# Mutations in a minibinder against the ttgABC operon repressor

The target is the toluene efflux pump ttgABC operon repressor from Eubacteriales.

Target sequence: MTSKLVCANITSVMEDERRKQTEQNLIESGKAEFLKKGYAKANLRDICKTAGVTTGAFYFSFANKEALLAAILDPVIADYERMCSMFAQREEEDPGTADDNERQMMEYLSAHRTEAVILMDQCAGSRYEMFRAQIKLQMQAAFTSYFTKFMGRKPDAELIRILVSMRLQGYMELIKGDYTVDERVRMSREIGIHADAGTAALIKYLNQEHEACRK

Starting minibinder sequence: MSKKDEAAEQLRAAIKELGSRKKVTGKDVFELGEDIVEASAKDGIEAQELFSELQRMYREKKKEKDEA

A model of the two together, with the target as the first chain:
């Protein structure tokens, strides 16, 4: 009785560890394949082969290829959303926290660079395919709100779209490039300094032009 | 209820209505996202939660069937 119970516990622990290792091997193989080929062209058989797992064993861990992608991306999306909400609240209470928040976000994205690149550029054909487009629109909403506040009127929507496109592309270059975490943090701050100064000058110019036209 | 709160509730209802359809395209989602941007300019809404809701709705609508 006692020996049988001890053996059953050992067997259960070993099966749990094997299952976790299989899942981790599939996640690492999936990250590599999705990054290399994109979601749509990545193939389940190749993912399994690289992970050292049969396709039958794959289905004990994941219902399909998209479920594997979800296991890779959903934790990063949840963390990203949580950090965005937290940083927005901090900056509302104290705008001086912006540099530290930017640093923390860039450190996070550097640690999850593969997932970030997959999510932004390699997930076409999946339920995540609109993520980049929606991030861009979210940035447009934030820029529109900021410009409206300091202009006292609605900015030109096409100007905002172009400025956001420039900013997003710059950050994508930073994330995709072969940089150290320290280089990414530093350049992220430098990009922010450039953008802040340009935005202030642009708003000043637009307000001066508006006053000239009103008279 | 303020005009800001009314605009946010209308957008939330639009997300629910879109999610109730049999099919939702990326174009549908993008266009509703553009409406959120416009409301930021016009009504000063806080857009972050609305974009999160819109994104979660789209991911649920586009979820693939199990293969097993």
């Amino acid at each position: 009785m006692t020996s049988k119970l001890v053996c059953a516990n050992i067997t259960s622990v070993m099966e749990d560890e094997r299952r976790k290792q299989t899942e981790q091997n599939l996640i690492e193989s999936g990250k590599a394949e999705f990054l290399k080929k994109g979601y749509a062209k990545a193939n389940l058989r190749d993912i399994c082969k690289t992970a050292g797992v049969t396709t039958g064993a794959f289905y004990f861990s994941f219902a399909n290829k998209e479920a594997l992608l979800a296991a890779i991306l959903d934790p990063v999306i949840a963390d990203y959303e949580r950090m965005c909400s937290m940083f927005a609240q901090r900056e509302e209470e104290d705008p001086g926290t912006a540099d530290d928040n930017e640093r923390q976000m860039m450190e996070y994205l550097s640690a999850h660079r593969t997932e970030a690149v997959i999510l932004m550029d390699q997930c076409a054909g999946s339920r995540y395919e609109m993520f980049r487009a929606q991030i861009k629109l979210q940035m447009q909403a934030a820029f529109t709100s900021y410009f409206t506040k300091f202009m006292g009127r609605k900015p030109d929507a096409e100007l905002i779209r172009i400025l956001v496109s420039m900013r997003l592309q710059g950050y994508m270059e930073l994330i995709k490039g072969d940089y150290t975490v320290d280089e990414r943090v530093r350049m992220s701050r430098e990009i922010g300094i450039h953008a802040d100064a340009g935005t202030a000058a642009l708003i000043k110019y637009l307000n001066q032009e508006h006053e000239a036209c009103r008279k | 209820m303020s005009k800001k709160d009314e605009a946010a509730e209308q957008l939330r209802a639009a997300i629910k209505e879109l999610g109730s359809r049999k099919k939702v395209t990326g174009k549908d989602v993008f266009e509703l996202g553009e409406d959120i941007v416009e409301a930021s300019a016009k009504d000063g809404i806080e857009a972050q939660e609305l974009f999160s809701e819109l994104q979660r709705m789209y991911r649920e609508k586009k979820k693939e069937k199990d293969e097993a």

All structures and binding outcomes described here are computed predictions rather than measurements.

## S40V and Q48M

The variant carrying S40V and Q48M is predicted to bind more tightly than the starting design. On binder helix 2, Ser40 rests against target Ala141, whereas Val40 meets target Thr144 and Ser145. On helix 3, Met48 exchanges the glutamine's contact with target Cys84 for Ser85 and Ala88. Added nonpolar surface may explain the gain, although neither mutation can be credited alone. Both are carried into the parent sequence, the best design so far, on which the next variant is built.

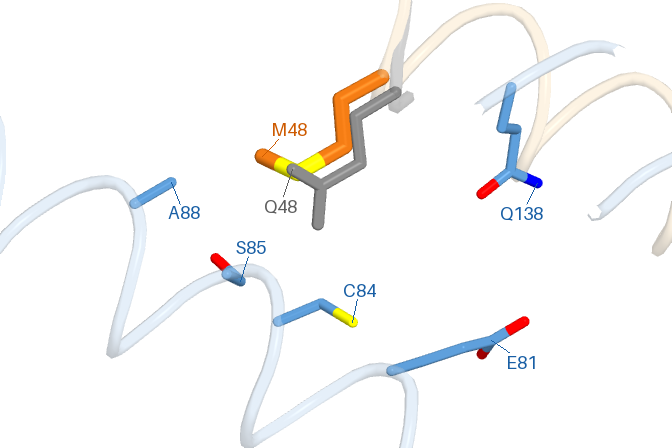
Q48M near target Cys84, Ser85 and Ala88, with the old side chain in gray, the new one in orange and target residues in blue. The close-ups each come from a single predicted structure, whose polar contacts are dashed; the text counts only contacts that most of the models share.

## K63Y

Against the target, K63Y makes for a far worse predicted binder. Both lysine and tyrosine at this binder loop position lie against target Arg127, and binder Lys62 gains a salt bridge to target Glu129. These contacts do not explain so large a loss, and the parent sequence is retained.

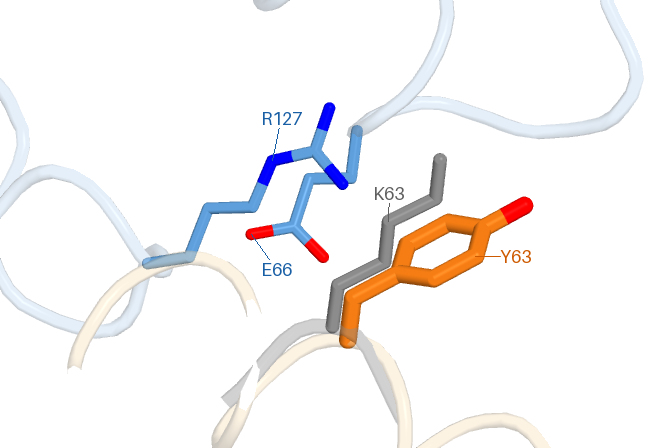
K63Y beside target Glu66 and Arg127.

## F30S, G33I and K62R

Were the binder to take on F30S, G33I and K62R, the expected result would be a large loss of binding. In the parent sequence, Phe30 on helix 2 covers target Met130, Ala133 and Leu137, Gly33 grazes target Leu137, and Lys62 meets target Arg127. The variant cannot be placed reliably on the target and is dropped. Serine removes hydrophobic surface and isoleucine may crowd the helix face, but both explanations are conjecture.

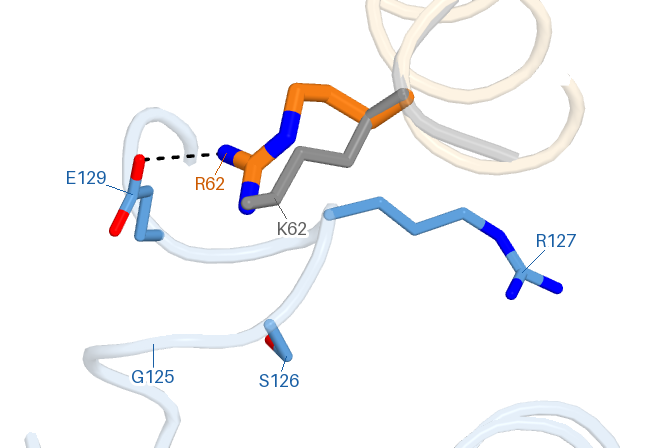
K62R with target Ser126, Arg127 and Glu129.

## F30L, V40Y and F51Q

The modelled complex with F30L, V40Y and F51Q is much weaker than that of the parent sequence. Binder Leu30 keeps only target Met130, and binder Tyr40 loses the valine's hold on target Thr144 and Ser145. On binder helix 3, Gln51 retains target Gln138 but gives up Leu137. New contacts elsewhere, including a backbone hydrogen bond from binder Ala41 to target Ser145, do not compensate. Tyrosine may be too bulky, or glutamine too polar, and the set is discarded.

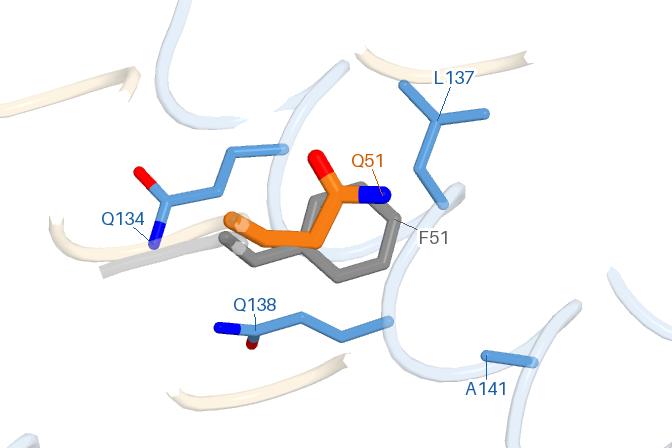
F51Q among target Gln134, Leu137, Gln138 and Ala141.

## V37R

V37R makes for a much poorer binder in the prediction. Val37, on binder helix 2, nestles against target Leu137, Gln140 and Ala141. Arginine loses the leucine contact, and binder Val40 parts from target Thr144 and Ser145. A long, charged side chain probably fits this largely nonpolar patch badly, so valine stays.

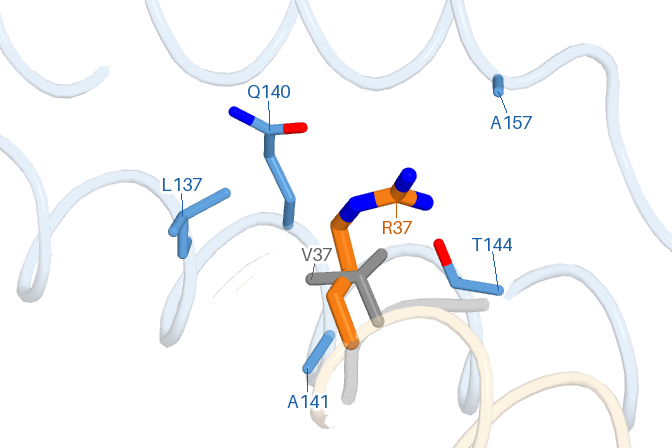
V37R with target Leu137, Gln140, Ala141 and Thr144.

## R56V, R59M and K63Q

Adopting R56V, R59M and K63Q would bring a loss of predicted binding. Binder Val56 lacks the arginine's marginal contact with target Glu81, Met59 preserves contact with target Arg127 and Tyr128, and binder Gln63 only brushes target Glu66 and Arg127. Each mutation removes a positive charge near target Glu81 or Glu66, which may weaken electrostatic attraction. None is kept.

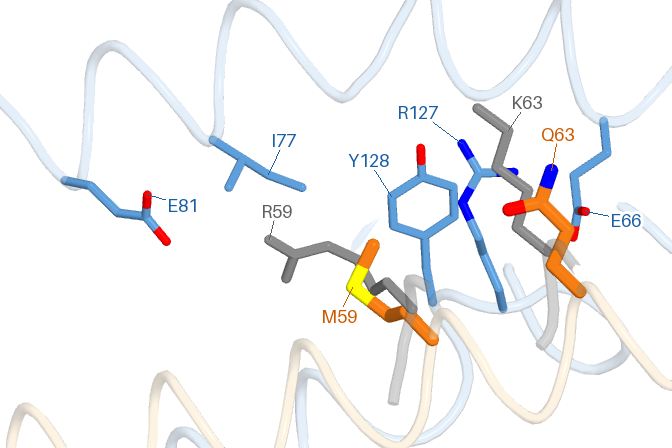
R59M and K63Q with target Glu66, Glu81, Arg127 and Tyr128.

## K63N and D66N

The variant with K63N and D66N is computed to bind less tightly than the parent sequence. In the binder loop, Asn63 adds a hydrogen bond to target Arg127, which lysine merely leans on. Binder Asn66 hydrogen-bonds to target Glu66, whereas the aspartate has no stable partner. Such bonds may gain little in competition with water, but the contacts leave the loss unexplained. The pair is set aside.

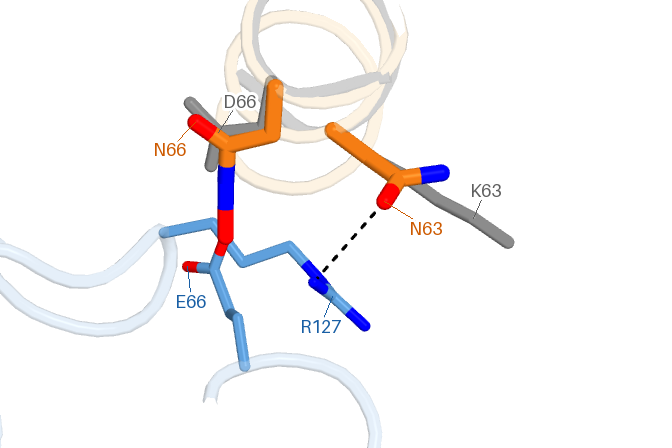
K63N and D66N near target Glu66 and Arg127.

## Q55F

Against the target, Q55F makes for a better predicted binder. Gln55 on binder helix 3 touches target Phe131 and Gln134, while phenylalanine spans target Met130, Gln134 and Leu137. The ring plausibly buries this hydrophobic surface better than an amide can. Neighbours also adjust: binder Arg59 gains a hydrogen bond to target Gln134, and binder Met48 moves from target Ser85 and Ala88 to Gln138. Q55F joins the parent sequence.

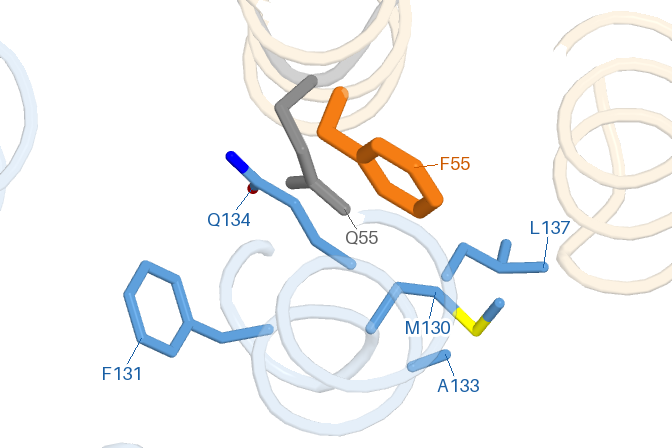
Q55F with target Met130, Phe131, Gln134 and Leu137.

## M48Q, F51L and S52T

Were the binder to acquire M48Q, F51L and S52T, the modelled result would be an improvement in binding. These helix 3 mutations converge on target Gln138. The restored binder Gln48 adds backbone-mediated hydrogen bonds with it, and binder Thr52 hydrogen-bonds to it and rests on target Glu81, both of which serine only skims. Binder Leu51 releases target Ala141 but keeps Leu137 and Gln138. Better polar pairing may underlie the gain, though no mutation is isolated. All three are carried forward.

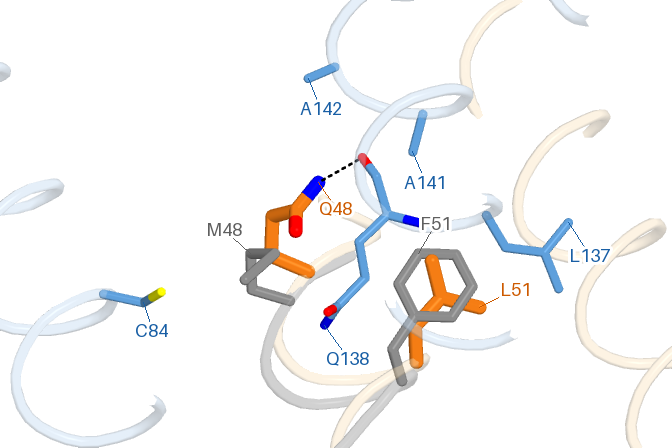
F51L and M48Q near target Leu137, Gln138 and Ala141.

## R59Y and K62D

The variant bearing R59Y and K62D is expected to bind less tightly than the parent sequence. Late in binder helix 3, Tyr59 keeps the hydrogen bond to target Gln134 and trades target Arg127 for Phe131, but it cannot reproduce the arginine's salt bridge to target Glu81. Binder Asp62, like lysine, touches target Arg127. The lost bridge may outweigh a new one between binder Asp66 and target Arg127, and neither mutation is adopted.

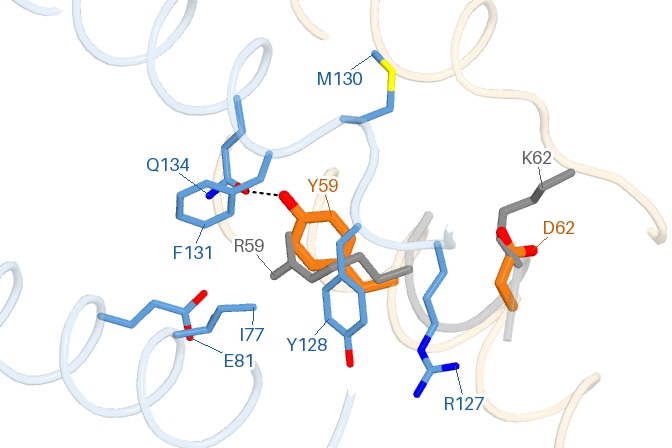
R59Y and K62D with target Glu81, Arg127, Tyr128, Phe131 and Gln134.

## D66M

D66M leaves predicted binding essentially unchanged. This binder loop position trades contact with target Ala63 for a glancing approach to target Glu66, while binder Lys62 gains a salt bridge to target Glu129. The aspartate appears dispensable, but methionine offers no advantage and is not retained.

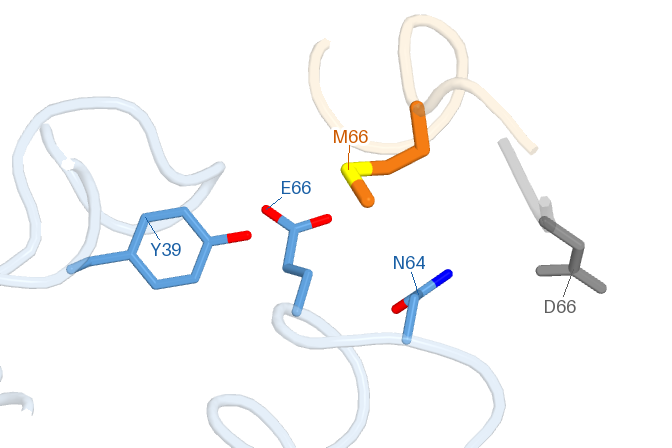
D66M near target Tyr39, Asn64 and Glu66, with the old binder overlaid on the new pose.

## E38R, F55W and E64I

With E38R, F55W and E64I, the computed result would be a loss of binding. Charge reversal at binder position 38 removes the salt bridge to target Lys154. Binder Ile64 keeps a backbone hydrogen bond to target Glu66 and relieves a close pairing of like charges, but forfeits the hydrogen bond to target Tyr39. Binder Trp55 preserves the phenylalanine's contacts and adds a hydrogen bond to the backbone of target Met130. The lost polar interactions seem the likelier cause, and the parent sequence stands.

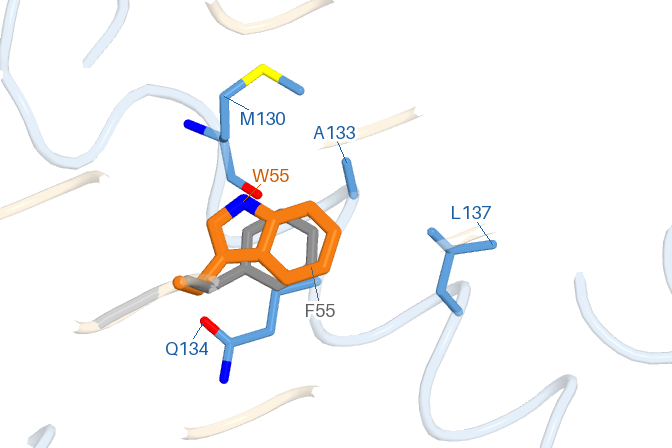
F55W with target Met130, Ala133, Gln134 and Leu137.

## A47M and E67R

The variant with A47M and E67R forms a weaker predicted complex than the parent sequence. Glu67 in the binder loop hydrogen-bonds to target Tyr59 and touches target Asn64, and arginine sustains neither contact. On binder helix 3, Ala47 grazes target Ala141, while methionine finds no lasting partner. Losing the loop's hydrogen-bond acceptor is a plausible cause, and both mutations are dropped.

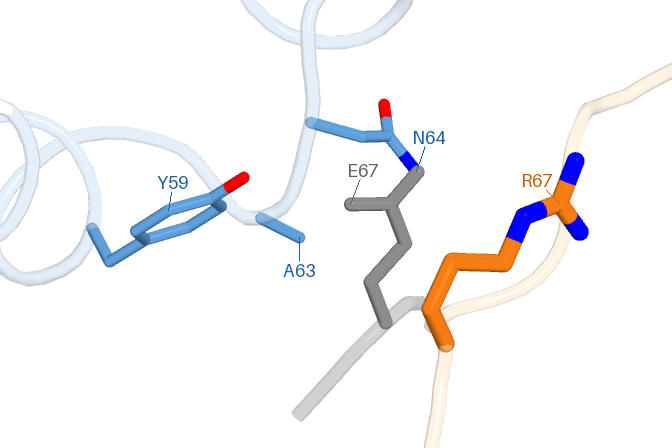
E67R beside target Tyr59, Ala63 and Asn64.

## E34D, A41K and A47I

Together, E34D, A41K and A47I make for a far worse modelled binder. Binder positions 34 and 47 remain at the fringe of target Leu137 and Ala141, respectively. Binder Ala41 sits against target Lys154, whereas its lysine replacement only skims target Thr148. Repulsion between the lysines could contribute, as could the lower helix propensities of aspartate and isoleucine. The set is not kept.

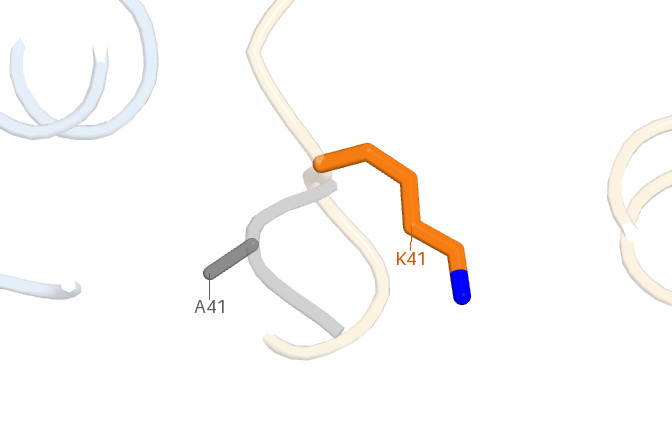
A41K with the old binder overlaid on the new pose and no target residue near enough to draw.

## Q48F

Were the binder to take on Q48F, little or no change in binding would be expected. Phenylalanine keeps the binder's backbone hydrogen bond to target Gln138, loses the side-chain bond to that residue's backbone, and reaches target Cys84. Added packing may offset the lost bond. Glutamine remains in the parent sequence.

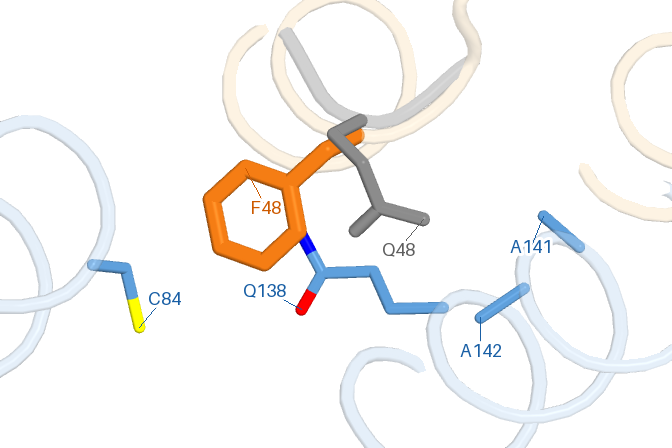
Q48F with target Cys84, Gln138, Ala141 and Ala142.

## F30L

The F30L variant is predicted to bind about as tightly as the parent sequence. Leucine holds target Met130 but not Ala133 or Leu137, so the ring's full reach seems unnecessary here. This points to V40Y or F51Q in the earlier combined loss, although the parent sequence has since changed. Phenylalanine is retained.

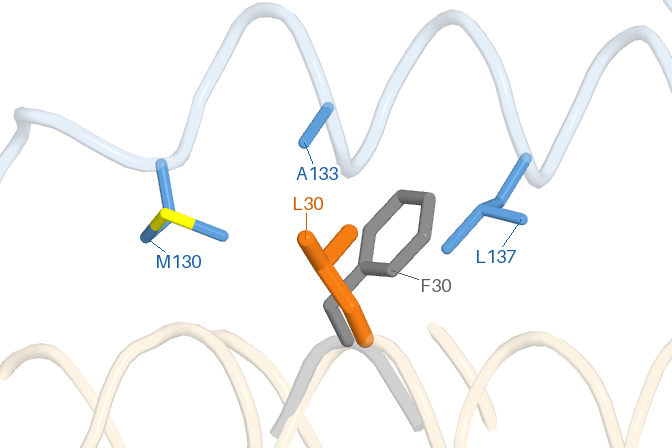
F30L beside target Met130, Ala133 and Leu137.

## The resulting design and the target's preferences

The best design carries S40V, F51L, S52T and Q55F. Its interface is modelled with confidence, and it is predicted to bind far better than the starting design.

Final sequence: MSKKDEAAEQLRAAIKELGSRKKVTGKDVFELGEDIVEAVAKDGIEAQELLTELFRMYREKKKEKDEA

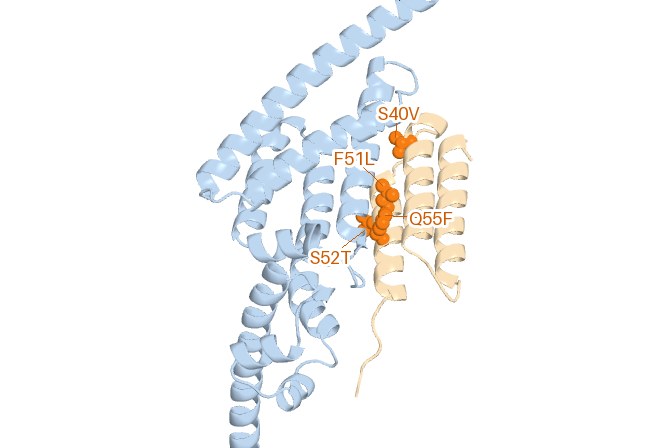
The final complex, with the target in pale blue, the binder in pale orange and side chains that differ from the start as orange spheres.

The predictions favor nonpolar coverage of the target helix running through Met130, Leu137, Ala141 and Thr144. On the binder, this means phenylalanine at 55, compact valines at 37 and 40, leucine at 51, and phenylalanine or leucine at 30. The evidence is most direct for positions 37 and 55. Beside target Gln138, the favored combination includes binder Thr52 and either glutamine or phenylalanine at 48.

Around this core, the predictions favor complementary polar groups, judging mostly from combined mutations: binder Glu38 facing target Lys154, binder Arg56 and Arg59 facing target Glu81, and binder Glu64 and Glu67 accepting hydrogen bonds from target Tyr39 and Tyr59. Binder Ala41 and Lys63 are best left in place. The predictions disfavor arginine at 37 and tyrosine at 63, along with combinations that put polar residues at 30 or 51, a bulky ring at 40, or positive charge near target Lys154.